# Edits to a nanobody against UbiE

The target was the ubiquinone/menaquinone biosynthesis C-methylase UbiE from Pseudomonadota: MLDLGSGVGTSIPWVKRYLPNAQLTCADVSERSLEVAQSRFPDSSRFVHFDGHTLPFEQGEFNLAYAMCVFHHIDHAEHVHLLGELKRVVGPRGTVVIFEHNPLNPLTVRAVNTCEFDVNAKLITARNMKRACLDAGFSDVVVRFRIFFPHMLAKLRPLEKYLSHVPLGAQYAVYASAA

The first parent was this nanobody, numbered sequentially along its chain rather than by an antibody scheme: QVQLVESGGGLVQPGGSLRLSCAASGSDFSKKRMGWYRQAPGKQRELVAHIGRFGVPIYADSVKGRFTISRDNAKNTVYLQMNSLKPEDTAVYYCNERSGSNYNVRNVENDPYSSWGQGTQVTVSS

Co-folded model of the target and the binder:
Amino acid sequence: MLDLGSGVGTSIPWVKRYLPNAQLTCADVSERSLEVAQSRFPDSSRFVHFDGHTLPFEQGEFNLAYAMCVFHHIDHAEHVHLLGELKRVVGPRGTVVIFEHNPLNPLTVRAVNTCEFDVNAKLITARNMKRACLDAGFSDVVVRFRIFFPHMLAKLRPLEKYLSHVPLGAQYAVYASAA
Amino acid sequence: QVQLVESGGGLVQPGGSLRLSCAASGSDFSKKRMGWYRQAPGKQRELVAHIGRFGVPIYADSVKGRFTISRDNAKNTVYLQMNSLKPEDTAVYYCNERSGSNYNVRNVENDPYSSWGQGTQVTVSS
């Protein structure tokens, strides 16, 4: 499976714990982040640098690719092209999952606008992300919303499974399948 | 064409120290990932230490706390300071320079973006 925009390898411990037989490839544009990730996890994953435009993988090399909070750092004009690259590398039976902040949640917008690590973030609506996936040639595109309740209301979070199609969660996931 | 020249190997008693040097030419050294690998007779070549372009080191578990990798970009040279040497450290030590998109430090012998030195013998014996 492919972790696009893997950064310093944040997902690696989770993948090793819950999917111990998965082969994880981490791809990022930041050479420094890959160097740090490799130092932290030298044996856990394949680490690959790419230019942010063309993925250095063959068609169908992966069955799953995911990107966690990556696309809001990318010029919106480039989204369809990068999604097309993701479609190519997962092949016709593969799945792509995109996780992003939801700009329709006011607390999310405020948190992003005050976060020094997201200074250049341009939030993307779930509708626009879904449209970009369809424009890239994915045929089965499903949106799920999550994290509706802040920490003060965490006891209500078990109810989120009933809200996954309501567009007010703090985050969303887009599940795109190549046809 | 990249050329890597190792020096500083030799015979040393257990507990001794050596400093290996690798001089690089024919490439933009400051942009390269550098490493030391070793091969004992009858064994596969293994990672000893690696240092990336931004100076972040990686060590094999067997050498942590005893060996230190460093680089001097002004001299196009990577160093391996080897302290508290053991007989198990006896091997030919190879300098490695890497480019390309693959950042993995293990199983690099067949990587087309690897360049290797001729190697320097380190022998730890009484």

All structures and binding effects below were inferred by computation, not observed in experiments.

Mutant 1. For the V105->P variant, in CDR3, the interface was predicted to be much weaker. Proline lay against target Q38 as valine had, but the neighbouring binder residue N104 lost its hydrogen bonds to the backbone of target S45 and F47. The rigid ring probably distorted the loop that positioned N104.

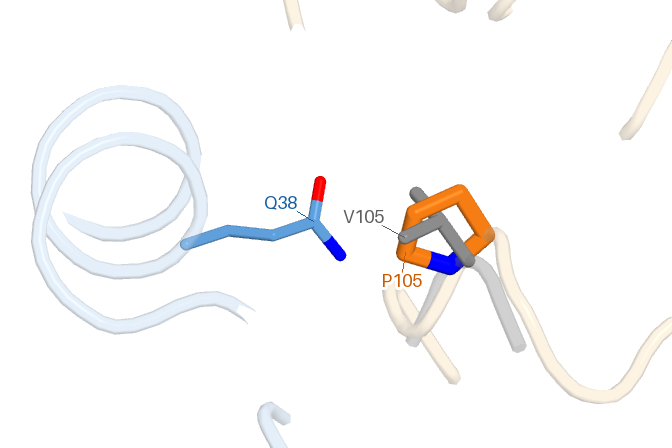
V105->P beside target Q38, with the old side chain gray, the new one orange and target residues blue. In every panel, a dashed line is a polar contact in that particular model; the text goes by what most predictions agree on, which may be fewer bonds.

Mutant 2. Relative to the parent, Y103->W in CDR3 seemed to disfavor complex formation in the model. Tryptophan kept tyrosine's packing against target E31, L34, F47 and H49 and added E35 and Q38. However, the hydrogen bond to E31 disappeared, as did those from binder N104 to the target backbone. Wider packing apparently could not repay the polar losses.

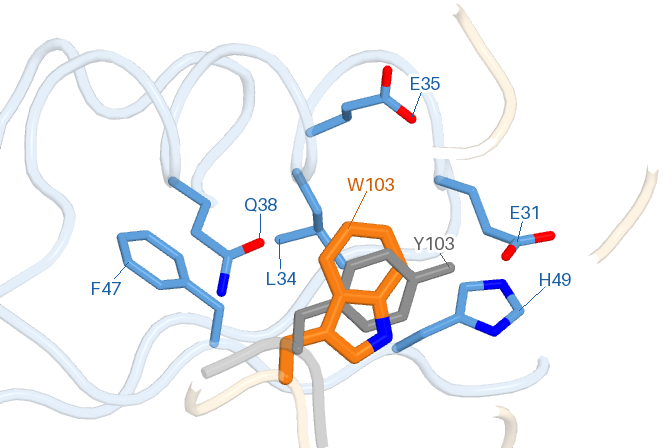
Y103->W among target E31, L34, E35, Q38, F47 and H49.

Mutant 3. G52->S, in CDR2, made predicted binding far weaker. Glycine had only grazed target E35, yet with serine the model found no reliable arrangement of the complex. So slight a contact did not explain the loss; the loop may have needed glycine's small size or backbone freedom.

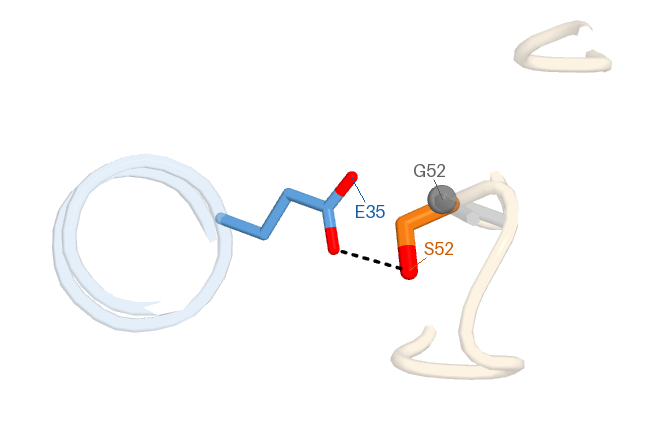
G52->S near target E35.

Mutant 4. By the model's reckoning, the G52->K variant was a much weaker binder than the parent. Lysine might in principle have paired with the acidic target E35, but no dependable pose emerged. As with serine, adding a side chain here may have disturbed CDR2.

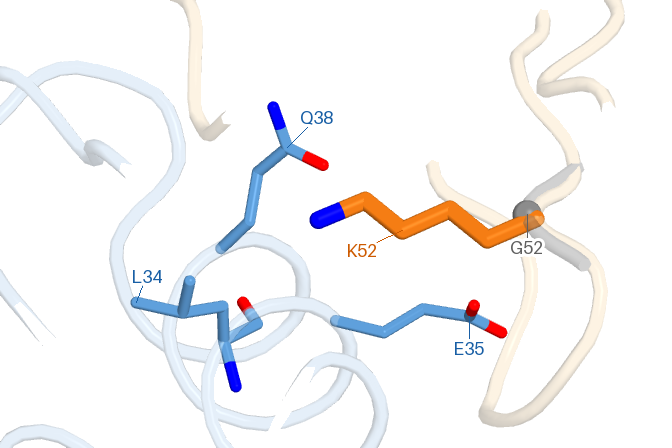
G52->K laid onto the parent's pose, near target L34, E35 and Q38.

Mutant 5. The I58->N variant, in CDR2, was a keeper, predicted to bind better, and became the parent. Isoleucine had rested against target Q38 and S39, whereas asparagine hydrogen-bonded to the Q38 backbone. Elsewhere, binder Y103 gained packing against target E35, and binder V56 lost a backbone hydrogen bond to that residue. The gain could have come from the new bond or from this resettling.

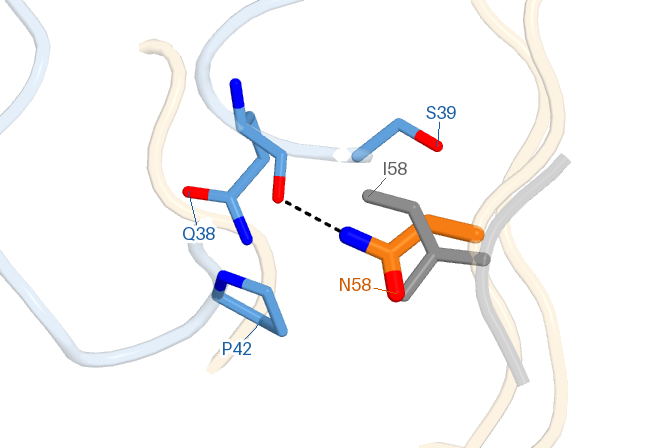
I58->N beside target Q38, S39 and P42.

Mutant 6. Owing to P57->T, also in CDR2, the modelled complex strengthened, and this edit too was carried forward. Threonine kept the backbone hydrogen bond that proline had made to target S39, while binder N58 lost its bond to the target Q38 backbone. The contacts did not account for the improvement, though removing the proline ring may have let the backbone relax.

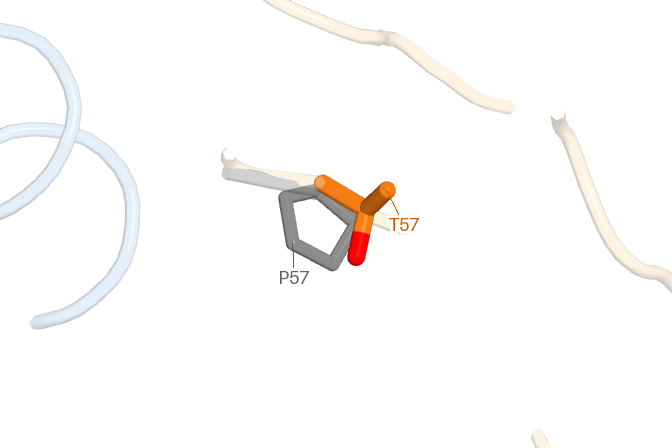
P57->T, with no target residue close enough to be drawn.

Mutant 7. With V56->M in CDR2 and Y103->S in CDR3, the interface was predicted to be far poorer, and no trustworthy pose was found. Valine had lain against target E35 and V36, and tyrosine had spanned the target helix at E31, L34 and E35 and the strand at F47 and H49. Serine was presumably too small to bridge them, but the edits were not tested separately.

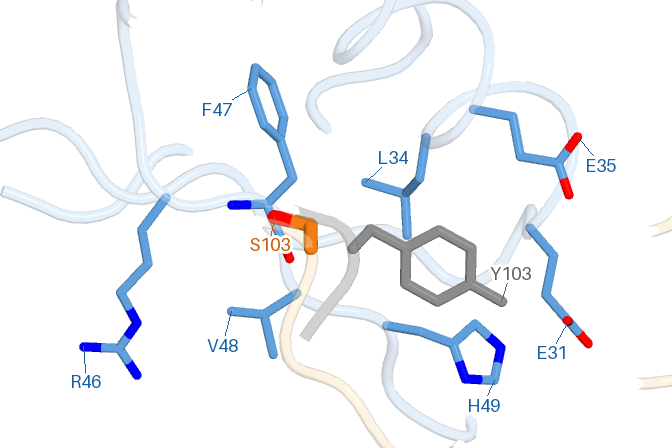
Y103->S laid onto the parent's pose, near target E31, L34, E35, F47 and H49.

Mutant 8. Relative to the parent, G52->Y with N104->D was predicted to disfavor complex formation strongly, leaving the pose uncertain. Tyrosine put a large ring where glycine had no side chain. Aspartate lacked the amide NH2 with which asparagine could donate hydrogen bonds to the backbone of target S45 and F47. Either edit could have been responsible.

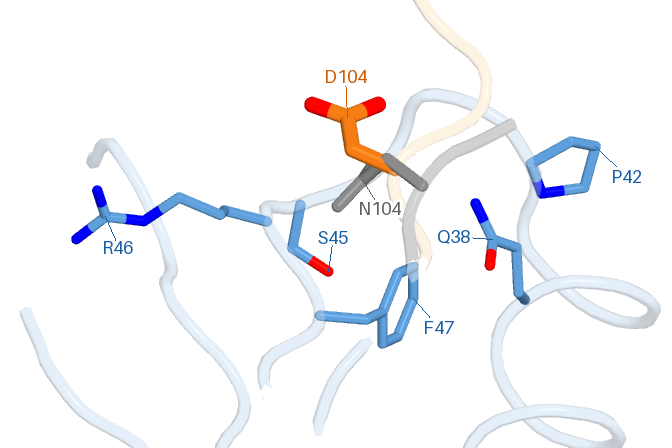
N104->D near target Q38, P42, S45, R46 and F47.

Mutant 9. N104->S alone made computed binding much weaker. Serine still hydrogen-bonded to the backbone of target F47, but gave up the bond to S45 and the packing against R46. Binder R106 also stopped packing against target D43. Polarity alone seemed insufficient, and asparagine's reach and amide group probably both mattered.

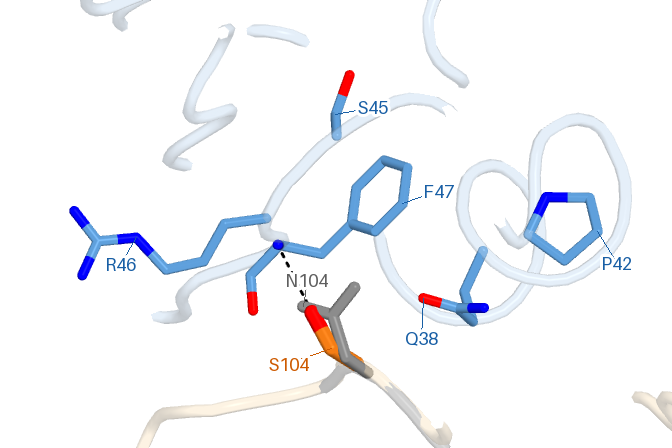
N104->S near target Q38, P42, S45, R46 and F47.

Mutant 10. By the model's reckoning, the variant with F54->K and G55->K in CDR2 was a far weaker binder, with no settled pose. The phenylalanine had covered target E31, R32 and E35, while the glycine had only brushed E35. Added positive charge did not help despite the nearby glutamates, and the loss of either the ring or the flexible glycine may have been the cause.

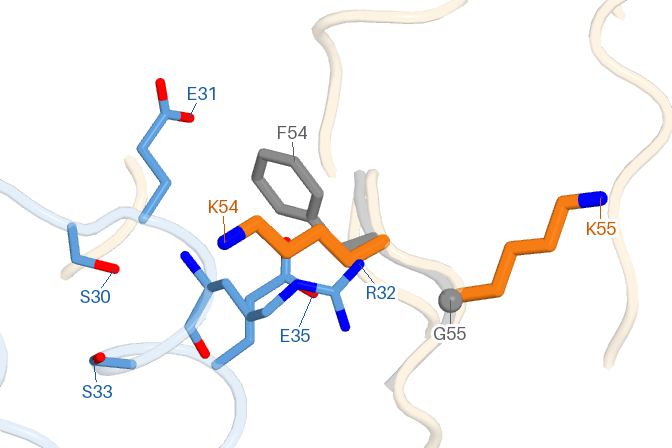
F54->K and G55->K laid onto the parent's pose, near target E31, R32 and E35.

Mutant 11. The N102->H variant, in CDR3, was one to drop, as it was predicted to bind worse. Asparagine had made only glancing contact with target F47, and histidine's contacts with R46, F47 and V48 were equally faint. These gave no clear reason for the decline.

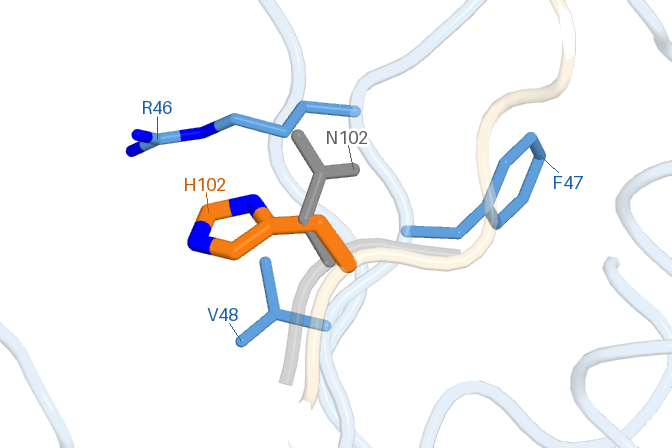
N102->H beside target R46, F47 and V48.

Mutant 12. Owing to G52->R, the predicted complex weakened greatly. In place of glycine's marginal contact with target E35, there was again no reliable pose. Serine, lysine and arginine had each now fared badly alone, which suggested a need for glycine itself.

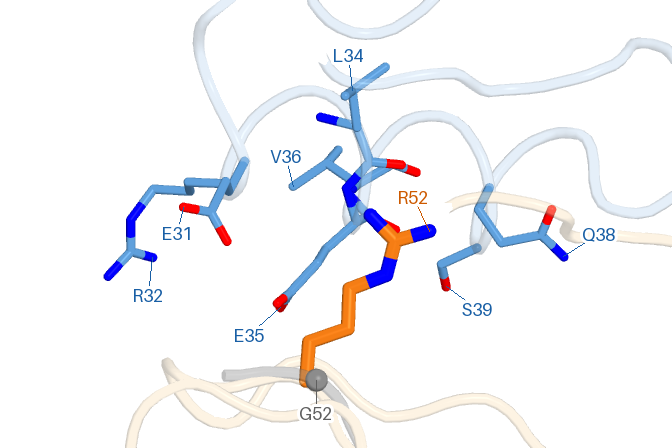
G52->R laid onto the parent's pose, near target E31, L34, E35 and Q38.

Mutant 13. For the variant combining N58->T and N104->M, the interface was computed to be much weaker. Binder N58 had been only loosely near target Q38, S39 and P42, and threonine gained a hydrogen bond to Q38 and packing against P42. Methionine, however, made no lasting contact where asparagine had held target S45, R46 and F47. Given mutant 9, position 104 was the likelier cause, although this pair could not establish it.

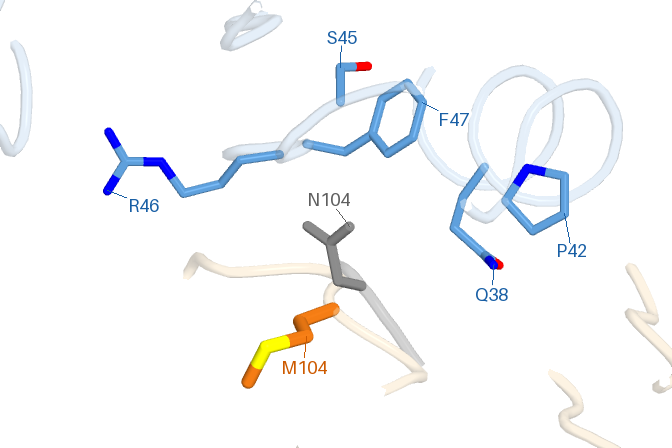
N104->M near target Q38, P42, S45, R46 and F47.

Mutant 14. Relative to the parent, N58->F in CDR2 with S101->R in CDR3 was predicted to favor complex formation, and the pair was carried forward. Phenylalanine settled against target S39 and P42, which asparagine had hardly reached. Arginine kept serine's backbone-to-backbone hydrogen bond with target H49 and added packing against V48, H49 and P56, with no salt bridge. Both larger side chains plausibly helped by covering more surface, but their contributions were not separated.

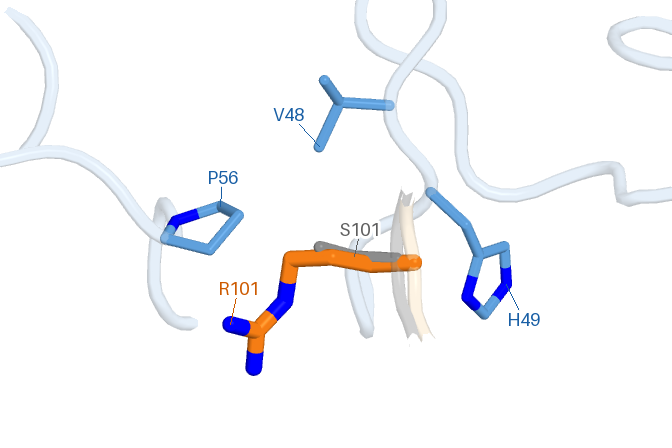
S101->R against target V48, H49 and P56.

Mutant 15. R101->F together with V105->S made predicted binding far weaker, and the model could not place the binder with confidence. Arginine had lain along target V48, H49 and P56, and valine against Q38. A stiff ring may have fitted less well than arginine's flexible chain, or serine may have offered Q38 too little surface.

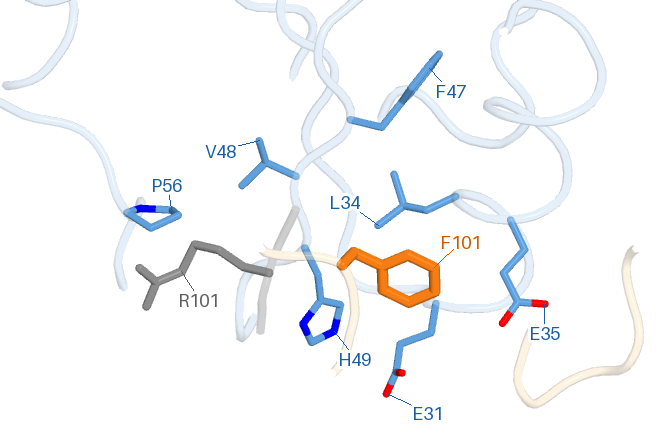
R101->F laid onto the parent's pose, near target V48, H49 and P56.

Mutant 16. By the model's reckoning, the Y103->G variant was a much weaker binder than the parent, with no credible pose. Glycine removed both the hydrogen bond to target E31 and the ring that had lain against E31, L34, E35, F47 and H49. Taken with the milder loss for tryptophan, this suggested that the site needed an aromatic ring and best suited tyrosine's size and hydroxyl.

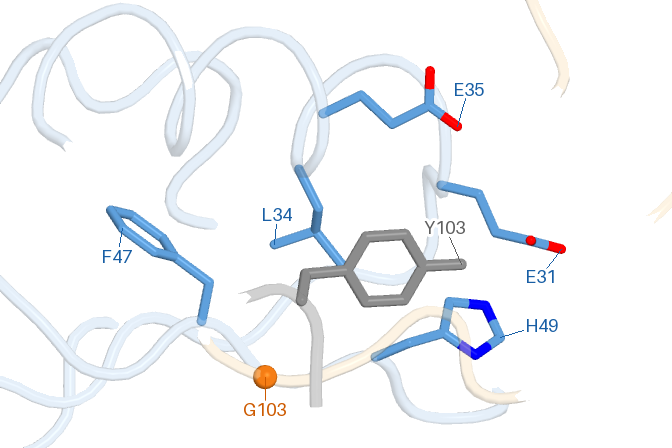
Y103->G laid onto the parent's pose, near target E31, L34, E35, F47 and H49.

Mutant 17. The T57->S variant brought no real gain or loss in predicted binding, so the parent was retained. Threonine by now only skimmed target S39, and serine did the same. The methyl group evidently mattered little, consistent with the earlier gain having come from removing proline.

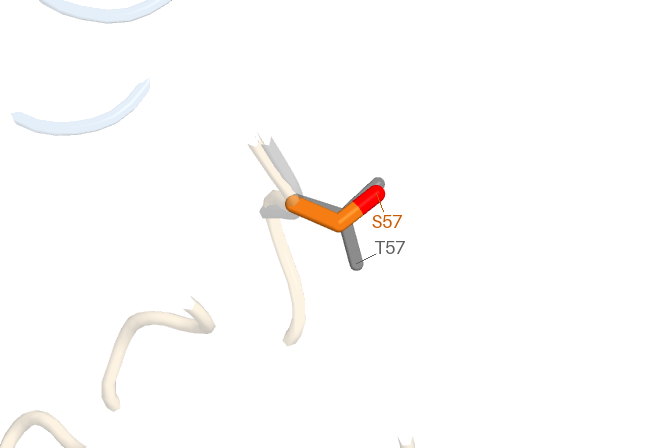
T57->S, with no target residue near enough to be drawn.

Mutant 18. With F54->Y, the modelled complex stayed about as strong as before, and the edit was not adopted. Tyrosine kept the packing against target E31, R32 and E35 and the backbone hydrogen bond to E35. Its hydroxyl found no new partner on the target, so the shared ring probably did the work.

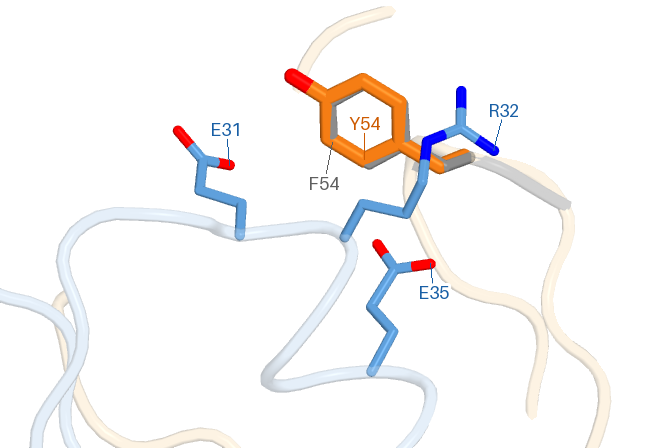
F54->Y against target E31, R32 and E35.

The best design overall was mutant 14, which differed from the start by P57->T, I58->F and S101->R. It was predicted to bind far better than the starting nanobody, with a confidently modelled interface.

Its sequence was: QVQLVESGGGLVQPGGSLRLSCAASGSDFSKKRMGWYRQAPGKQRELVAHIGRFGVTFYADSVKGRFTISRDNAKNTVYLQMNSLKPEDTAVYYCNERSGRNYNVRNVENDPYSSWGQGTQVTVSS

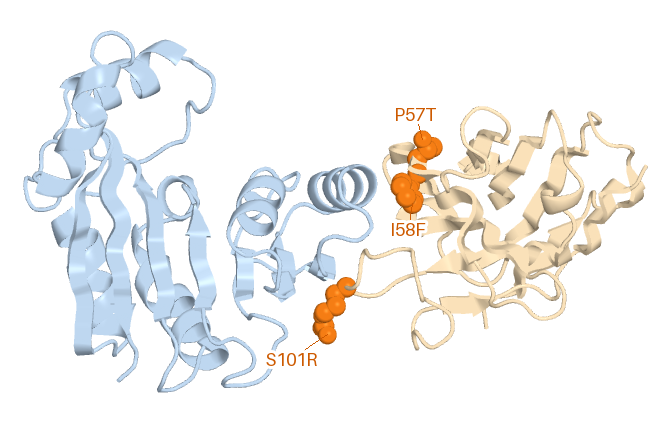
The whole final complex, with the target pale blue, the binder pale orange and the side chains that differ from the start as orange spheres.

Against this target, the predictions favored a CDR3 that joined the helix to the neighbouring strand. Binder position 103 called for tyrosine, hydrogen-bonded to target E31 and lying between L34, E35, F47 and H49. Position 104 called for asparagine, whose amide suited the backbone of target S45 and F47. Binder V105 rested on target Q38, and binder R106, never edited, formed a salt bridge with target D43.

In CDR2, the predictions favored glycine at 52, accepted phenylalanine or tyrosine at 54 over target E31, R32 and E35, and preferred a small hydroxyl-bearing residue to proline at 57. Binder R53, also never edited, paired with target E31, and binder V56 lay against target E35 and V36. At the edges, F58 against target S39 and P42 and R101 against target V48, H49 and P56 were favored as a pair.

The predictions argued against adding a side chain at binder position 52, histidine at 102, shrinking or enlarging Y103, replacing N104, and proline at 105. Positive charge introduced near the target's glutamates was not rewarded in any mutant that carried it at 52, 54 or 55.